# Mutations in a minibinder against an ABM domain-containing protein

## The starting design

The starting design is a 66-residue minibinder that lays its β-strands and their connecting loops against a largely helical, arginine-rich face of the target, an ABM domain-containing protein.

Target sequence: MTDEHPQIVTIFRSRLRPDAEANGYSAMADRMEERARTMPGFREIKTYTAADGERVSIVVFDNRTDHDRWRADPEHRRAQQLGRTDFYSEYSVTVCEQVRHHGFRHVPEPVSAPAPVNDGPDTARDEA

Starting binder sequence: EVYEDENMISYKVGNIELVLYITKDKYYAELLVYKDPNDDDDYDPYLYKISKSLFDYLKSEILKQQ

Predicted structure:
């Protein structure tokens, strides 16, 4: 069996305590995102907030080694401690190996092409 | 095994790690129970707010393990 280095997808679900913002949650979260972006193997981070207030962060690293390095990072480890003492009322972490990735992007049809400068026999023109 | 940095000191034996740290003048002891001793990122945390005197005692005991 050949070595396989799947990307690692982390799903972090949480709910904030009412005083999390007053305790500096947003500043710490911004710092951690900035730091994650500098780690080897970082691919992406995206955070969503549901209508009921639950937050979900999705973080992707190139492989298990780079993911583990991020998890062991001292500043990240400190942020996790503050999360438990000051920021979250609850959270869960799910770490997954990416089995498959596929995407779709709609490329809008052109609504109209620029008209060629004047080269056809004309029918009526709309004048404003 | 003892680990120390500017924010914490810890002692890990087998699948259990005791971590001591301070936030905003509150003292904490946290037990991290690892589900697989060979997998450092899958653990259950058990957090305890403790007195300064207990914190200082535990810290001195950890430092004796070096």
């Amino acid at each position: 069996m050949t070595d396989e280095h799947p990307q690692i997808v982390t799903i972090f679900r949480s709910r904030l305590r009412p005083d999390a913002e007053a305790n500096g949650y947003s500043a710490m979260a911004d710092r951690m995102e900035e730091r994650a972006r500098t780690m080897p193997g970082f691919r992406e981070i995206k955070t969503y907030t549901a209508a009921d207030g639950e937050r979900v962060s999705i973080v992707v690293f190139d492989n298990r080694t780079d993911h583990d390095r991020w998890r062991a990072d001292p500043e990240h480890r400190r942020a996790q401690q503050l999360g438990r003492t000051d920021f979250y009322s609850e959270y869960s972490v799910t770490v997954c190996e990416q089995v498959r990735h596929h995407g779709f992007r709609h490329v809008p049809e052109p609504v109209s092409a620029p008209a060629p400068v004047n080269d056809g026999p004309d029918t009526a023109r709309d004048e404003a | 095994e003892v680990y120390e940095d500017e924010n914490m000191i810890s002692y890990k034996v087998g699948n259990i790690e005791l971590v001591l740290y301070i936030t905003k003048d509150k003292y904490y002891a946290e037990l991290l129970v690892y589900k697989d001793p060979n997998d450092d990122d899958d653990y259950d945390p058990y957090l305890y707010k403790i007195s300064k005197s207990l914190f200082d005692y535990l810290k001195s005991e950890i430092l004796k393990q070096q």

All structures and binding outcomes described here come from computation, and none has been measured.

On the binder's third strand, E17 forms a salt bridge with target R77, Y21 rests against target Q81 and T85, the backbone of I22 hydrogen-bonds to target R78, and T23 lies against target L82. On the fourth and fifth strands, binder Y28, E30, P45 and L47 cover target R84 and T85, with E30 pairing with the arginine's charge.

Loops extend this surface. Binder N7 and M8 lie against target R78 and R77, respectively, and binder K24 hydrogen-bonds to target N23 and forms a salt bridge with target D86. In an acidic loop, binder D39 pairs with target R64, while binder D41 meets target H67 and R71, close to the like charge of target D68.

Each trial mutates the binder and is compared with the best design so far.

## The sheet and the N-terminal region

Trial 1 combines N7→I and E30→M, which together are expected to reduce affinity sharply. The variant has no reliable placement on the target. Loop residue N7 previously lay against target R78, and E30, on the fourth strand, formed a salt bridge with target R84. Methionine is about as long as glutamate but cannot pair with a charge, and isoleucine puts a branched, nonpolar group beside an arginine. Either mutation could account for the loss.

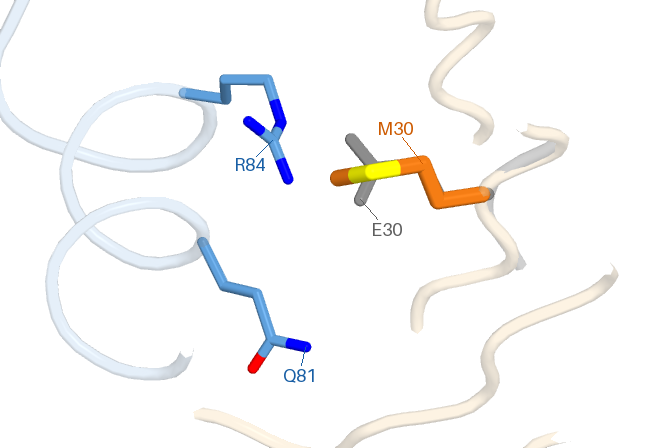
E30→M near target Q81 and R84, with the variant laid onto the earlier design's pose, the old side chain in gray, the new one in orange and target residues in blue. Throughout, dashed lines are the polar contacts of just the one model drawn; the text follows the consensus of the predictions, so the two can differ.

With Y28→I in trial 2, predicted affinity decreases. The tyrosine on the fourth strand rested against target T85, whereas isoleucine keeps no consistent contact. Binder T23 also loses its contact with target L82, and a new hydrogen bond from binder Y43 to target R84 evidently does not compensate. The ring's length and broad face probably let it reach a helix that isoleucine cannot.

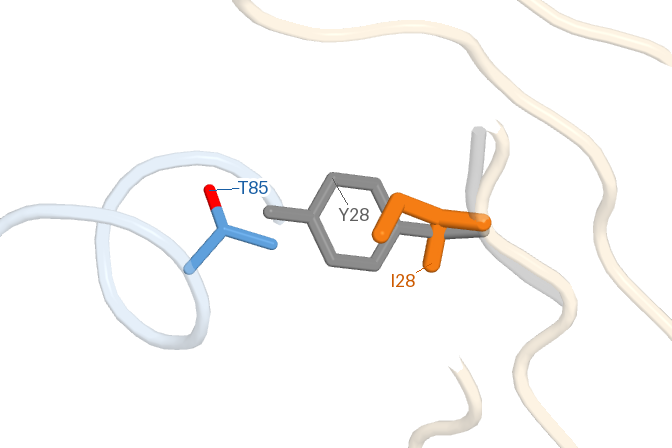
Y28→I shown with target T85.

Trial 3 makes N7→D, and the result is expected to be a weaker binder. Aspartate lies against target R78 just as asparagine did, so the contacts do not explain the decrease. A negative charge beside an arginine might seem favorable, but no salt bridge appears.

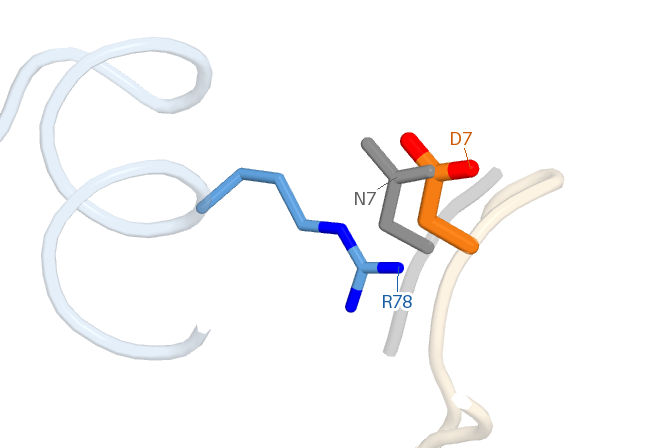
N7→D shown with target R78.

In trial 4, E17→S is expected to reduce affinity greatly. Glutamate reached from the third strand to form a salt bridge with target R77; with serine, the binder's position becomes uncertain. Serine is short and neutral, which suggests that this site depends on glutamate's charge, its reach or both.

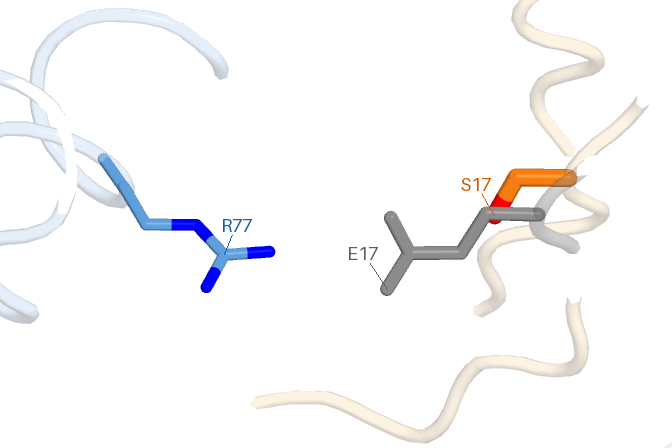
E17→S shown with target R77.

S10→D, in trial 5, brings a large decrease in predicted affinity. The serine, on the second strand, only grazed target R77, yet the variant has no dependable bound arrangement. So light a contact does not explain the result. Aspartate may disturb the sheet, since it is a poor strand former, or add unwelcome charge among the binder's own acidic residues.

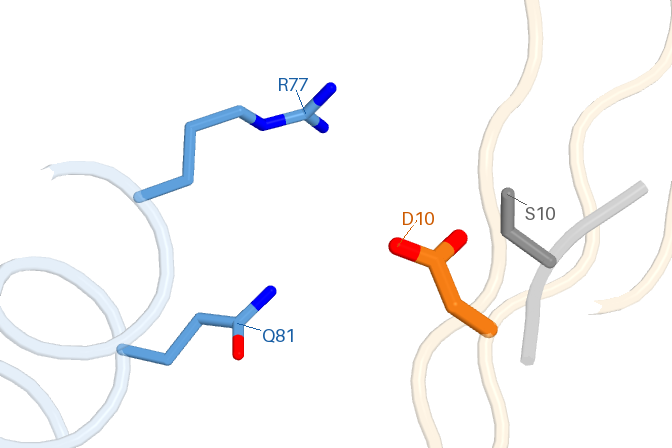
S10→D shown with target R77 and Q81.

Trial 6 pairs Y3→F with L47→W, giving what is expected to be a much weaker binder. Y3, on the first strand, just brushed target P74, while L47, on the fifth, fitted against target R84 and T85. The variant cannot be placed with confidence. Tryptophan may be too bulky for the space leucine filled, although the loss of the tyrosine hydroxyl could also matter.

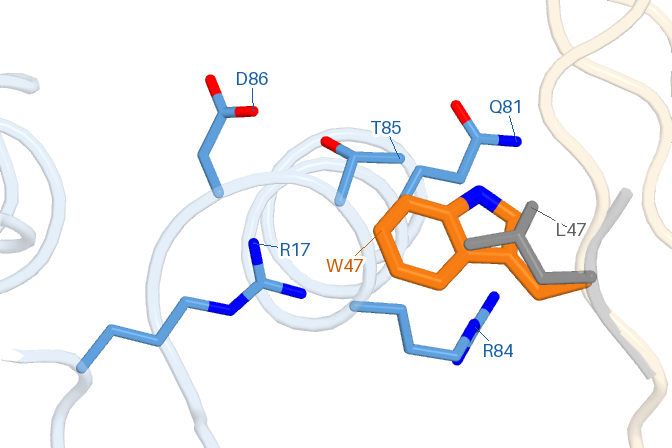
L47→W near target R17, Q81, R84, T85 and D86, with the variant laid onto the earlier design's pose.

Predicted affinity decreases steeply when trial 7 introduces E17→L and E30→D. The two glutamates formed salt bridges with target R77 and R84, respectively, and no well-defined complex emerges without them. Leucine removes one charge, while aspartate keeps the other on a shorter side chain. The outcome is consistent with a need for glutamate at position 17, as in trial 4, but the two effects are not separated.

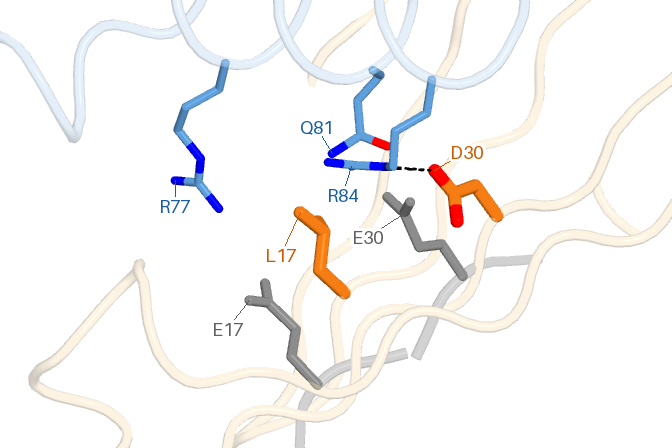
E17→L and E30→D shown with target R77, Q81 and R84.

## The acidic loop and the third strand

Trial 8 makes D40→G, which is expected to enhance affinity. The aspartate had no lasting contact with the target, whereas the glycine backbone hydrogen-bonds to target R71. Glycine allows backbone angles that other residues disfavor, which may let the loop turn toward the arginine. Removing one charge from a run of aspartates could also ease repulsion within the loop. This variant becomes the best design so far.

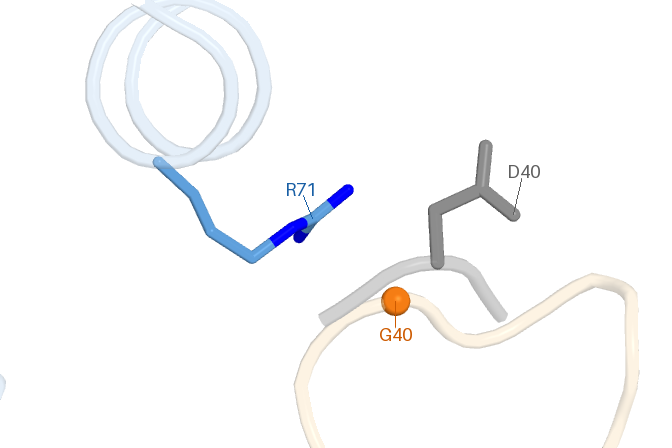
D40→G shown with target R71.

Trial 9 combines T23→L with the reversal G40→D, and predicted affinity decreases markedly. Binder T23 lay against target L82 and G40 bonded to target R71, but the variant has no trustworthy placement. It differs from the starting design, which did have a defined interface, only by T23→L, so that mutation is implicated. Although the neighboring target residue is hydrophobic, leucine may fit less well than the smaller threonine, whose branched shape suits a strand.

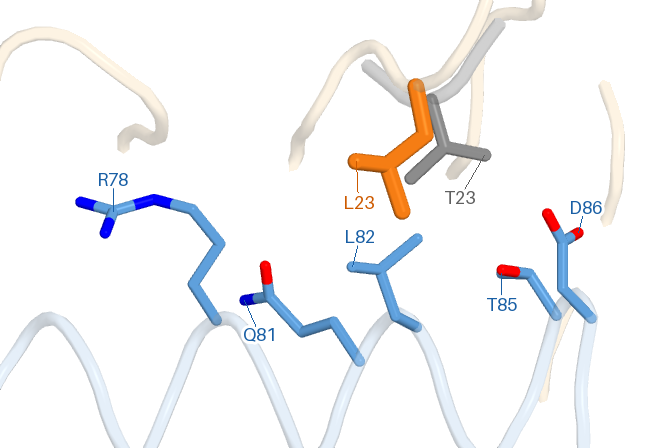
T23→L shown with target R78, Q81, L82, T85 and D86.

I22→M in trial 10 is expected to reduce affinity. The backbone hydrogen bond to target R78 survives, as it does not directly involve the side chain, but binder K24 loses its salt bridge with target D86. Isoleucine may hold the end of the third strand in a shape that positions the lysine better than flexible methionine does.

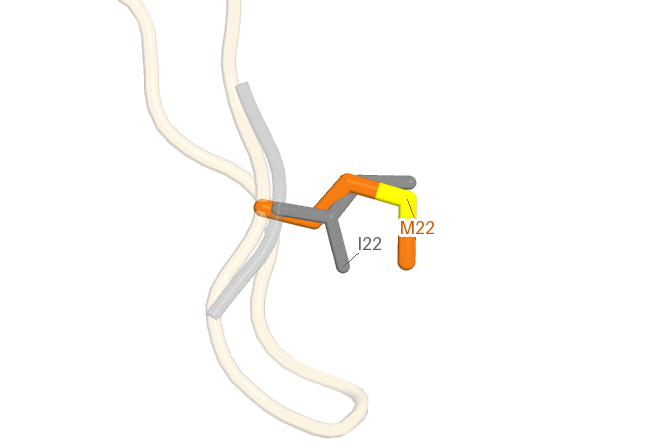
I22→M, with no target residue close enough to be drawn.

## The loop facing target P74, R77 and R78, and the strands facing R84

Trial 11 introduces M8→F, and the variant is expected to be a far weaker binder. Methionine lay against target R77; with phenylalanine, the binding position is unresolved. An aromatic ring can stack against arginine, but it is less adaptable than methionine and may not be accommodated in this particular design.

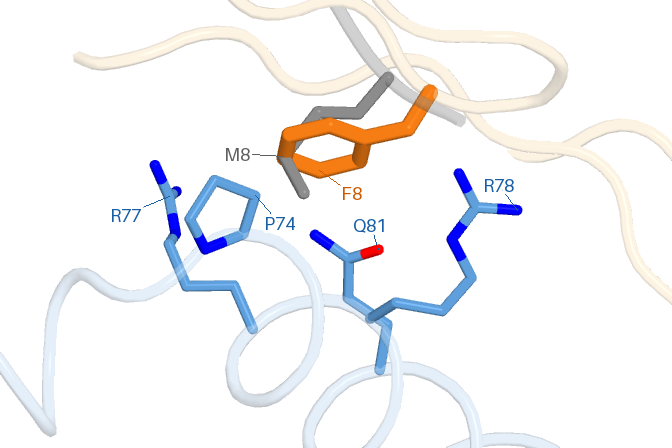
M8→F shown with target P74, R77, R78 and Q81.

In trial 12, D5→E causes a large decrease in predicted affinity. Both residues make only glancing contact with target P74, and the losses appear elsewhere. Binder N7 and M8 lose their contacts with target R78 and R77, and binder G40 loses its hydrogen bond to target R71. Because the charge is unchanged, a plausible explanation is that the shorter aspartate helps shape the loop, as it often does in tight turns.

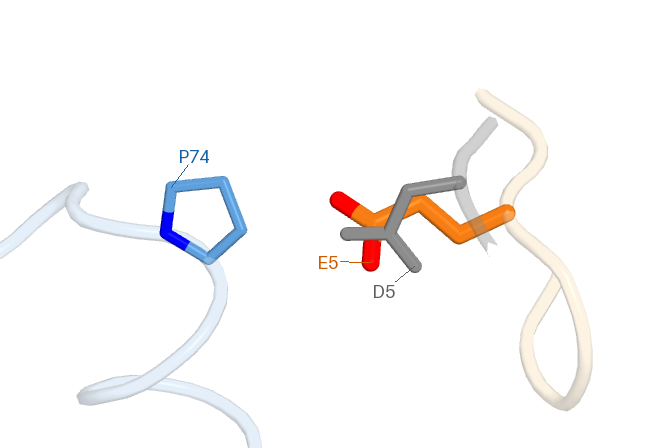
D5→E shown with target P74.

D5→G and Y21→F, made together in trial 13, are expected to reduce affinity substantially. Phenylalanine keeps the tyrosine's contacts with target Q81 and T85, while glycine gives up the light contact with target P74. Binder N7, M8 and G40 lose the same contacts as in trial 12. That repetition points toward a structural role for D5, although a cost from removing the Y21 hydroxyl cannot be excluded.

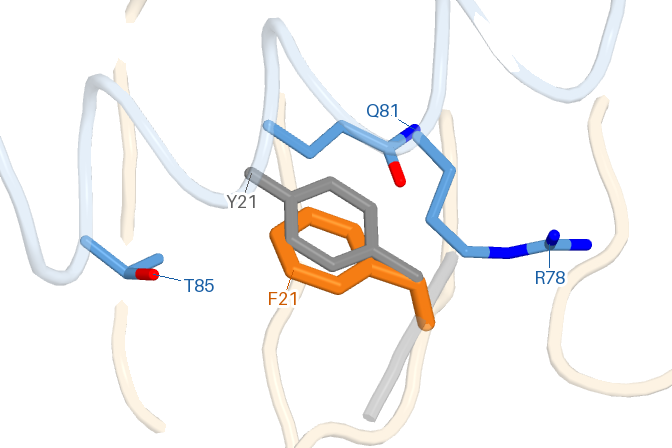
Y21→F shown with target R78, Q81 and T85.

Trial 14 combines M8→F with P45→V, and predicted affinity increases. Where methionine met only target R77, phenylalanine spreads across target P74, R77 and Q81, and binder Y3 settles against P74. Valine takes over the proline's contact with target R84. Binder E30 loses its close packing against R84 but keeps the salt bridge, and binder D41 stops resting against target R71.

This variant differs from that of trial 11 only by P45→V, so valine changes how the F8 design fares. It restores a backbone NH and favors strand geometry, possibly letting the sheet seat the ring. Valine is not tested alone, so the gain over the best design so far belongs to the pair, and both mutations are carried forward.

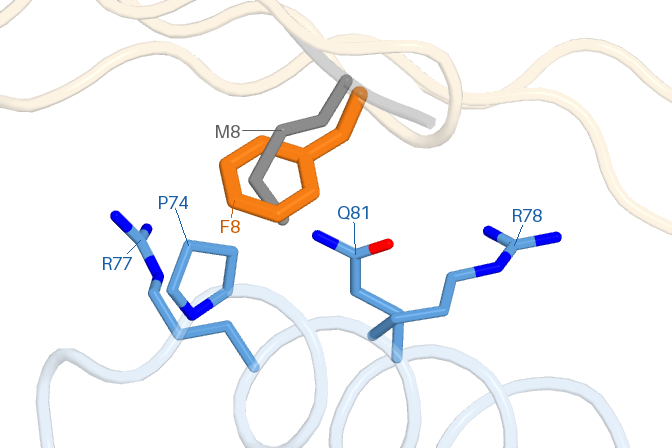
M8→F shown with target P74, R77, R78 and Q81.

With E30→D and L47→S, the trial 15 variant is expected to be a weaker binder. Aspartate preserves the salt bridge with target R84, but serine scarcely reaches the arginine that leucine lay against. The loss of nonpolar cover along that long side chain is a likely cause, though the shorter acid may contribute.

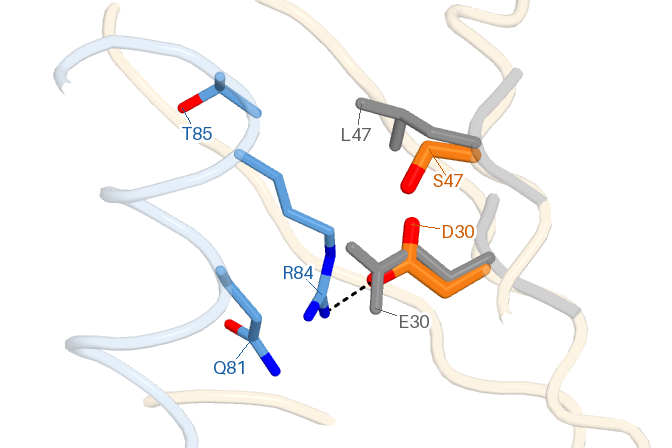
E30→D and L47→S shown with target Q81, R84 and T85.

Trial 16 joins N7→D with L32→Y, a combination expected to enhance affinity. Aspartate again lies against target R78, as asparagine did. On the fourth strand, leucine only skimmed target R77, whereas tyrosine hydrogen-bonds to target R84, and binder L47 regains its contact with target T85. Since N7→D lowered predicted affinity in trial 3, the tyrosine's reach and hydroxyl are the likelier source of the gain. The surrounding sequence has changed since then, however, and L32→Y is not tested alone. Both mutations are kept.

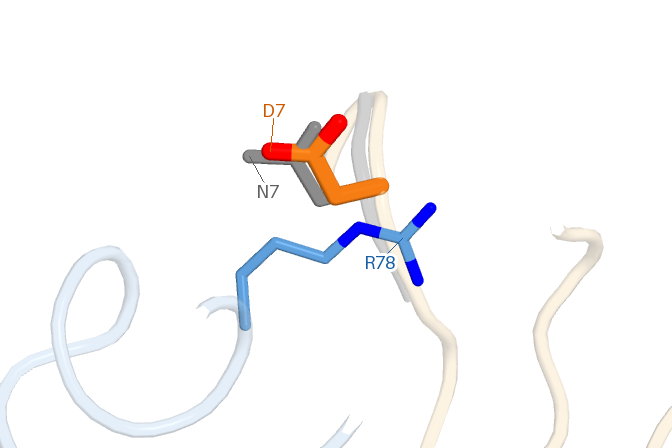
N7→D shown with target R78.

## The resulting interface

The best design overall is that of trial 16, which carries N7→D, M8→F, L32→Y, D40→G and P45→V. It is expected to be a much stronger binder than the starting design, and its interface is predicted with confidence.

Final binder sequence: EVYEDEDFISYKVGNIELVLYITKDKYYAELYVYKDPNDGDDYDVYLYKISKSLFDYLKSEILKQQ

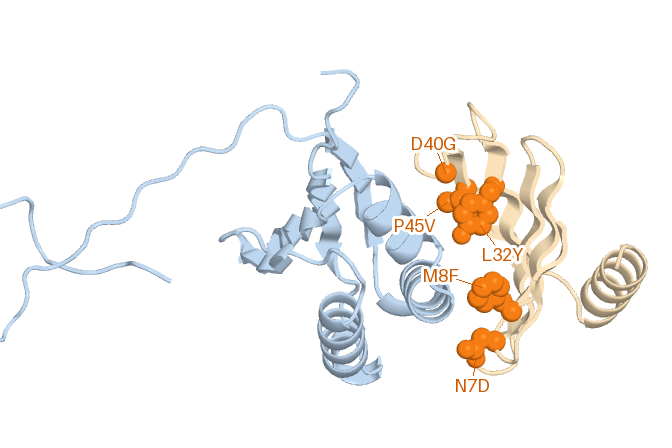
The whole final complex, with the target in pale blue, the binder in pale orange and the side chains that differ from the start as orange spheres.

The predictions favor a binder that meets the target's arginines with well-placed acids and covers the surrounding helical surface with aromatic and aliphatic side chains. Target R77 is served by glutamate at binder position 17. Target R84 takes an acid at position 30, a tyrosine hydrogen bond from position 32 and nonpolar contact from V45 and L47. Binder Y21 and Y28 cover target T85, and the compact T23 meets target L82 and hydrogen-bonds to target R78. Phenylalanine at position 8 spans target P74, R77 and Q81, but is favored only alongside V45.

At the edges, binder K24 pairs with target D86, and binder D39 and D41 pair with target R64, with D41 also reaching R71. Glycine is favored between those aspartates, although its hydrogen bond is not evident in the final complex. Binder D5, S10 and I22 appear worth keeping, despite making little side-chain contact with the target.

The predictions disfavor removing the acid at position 17, replacing the ring at 28 with isoleucine, or enlarging 23 to leucine. Variants that lose the charge at 30, or make 47 much larger or smaller, also fare worse, though each carries a second mutation. Adding negative charge near an arginine is not enough to raise predicted affinity, as the single aspartate substitutions at binder positions 7 and 10 show.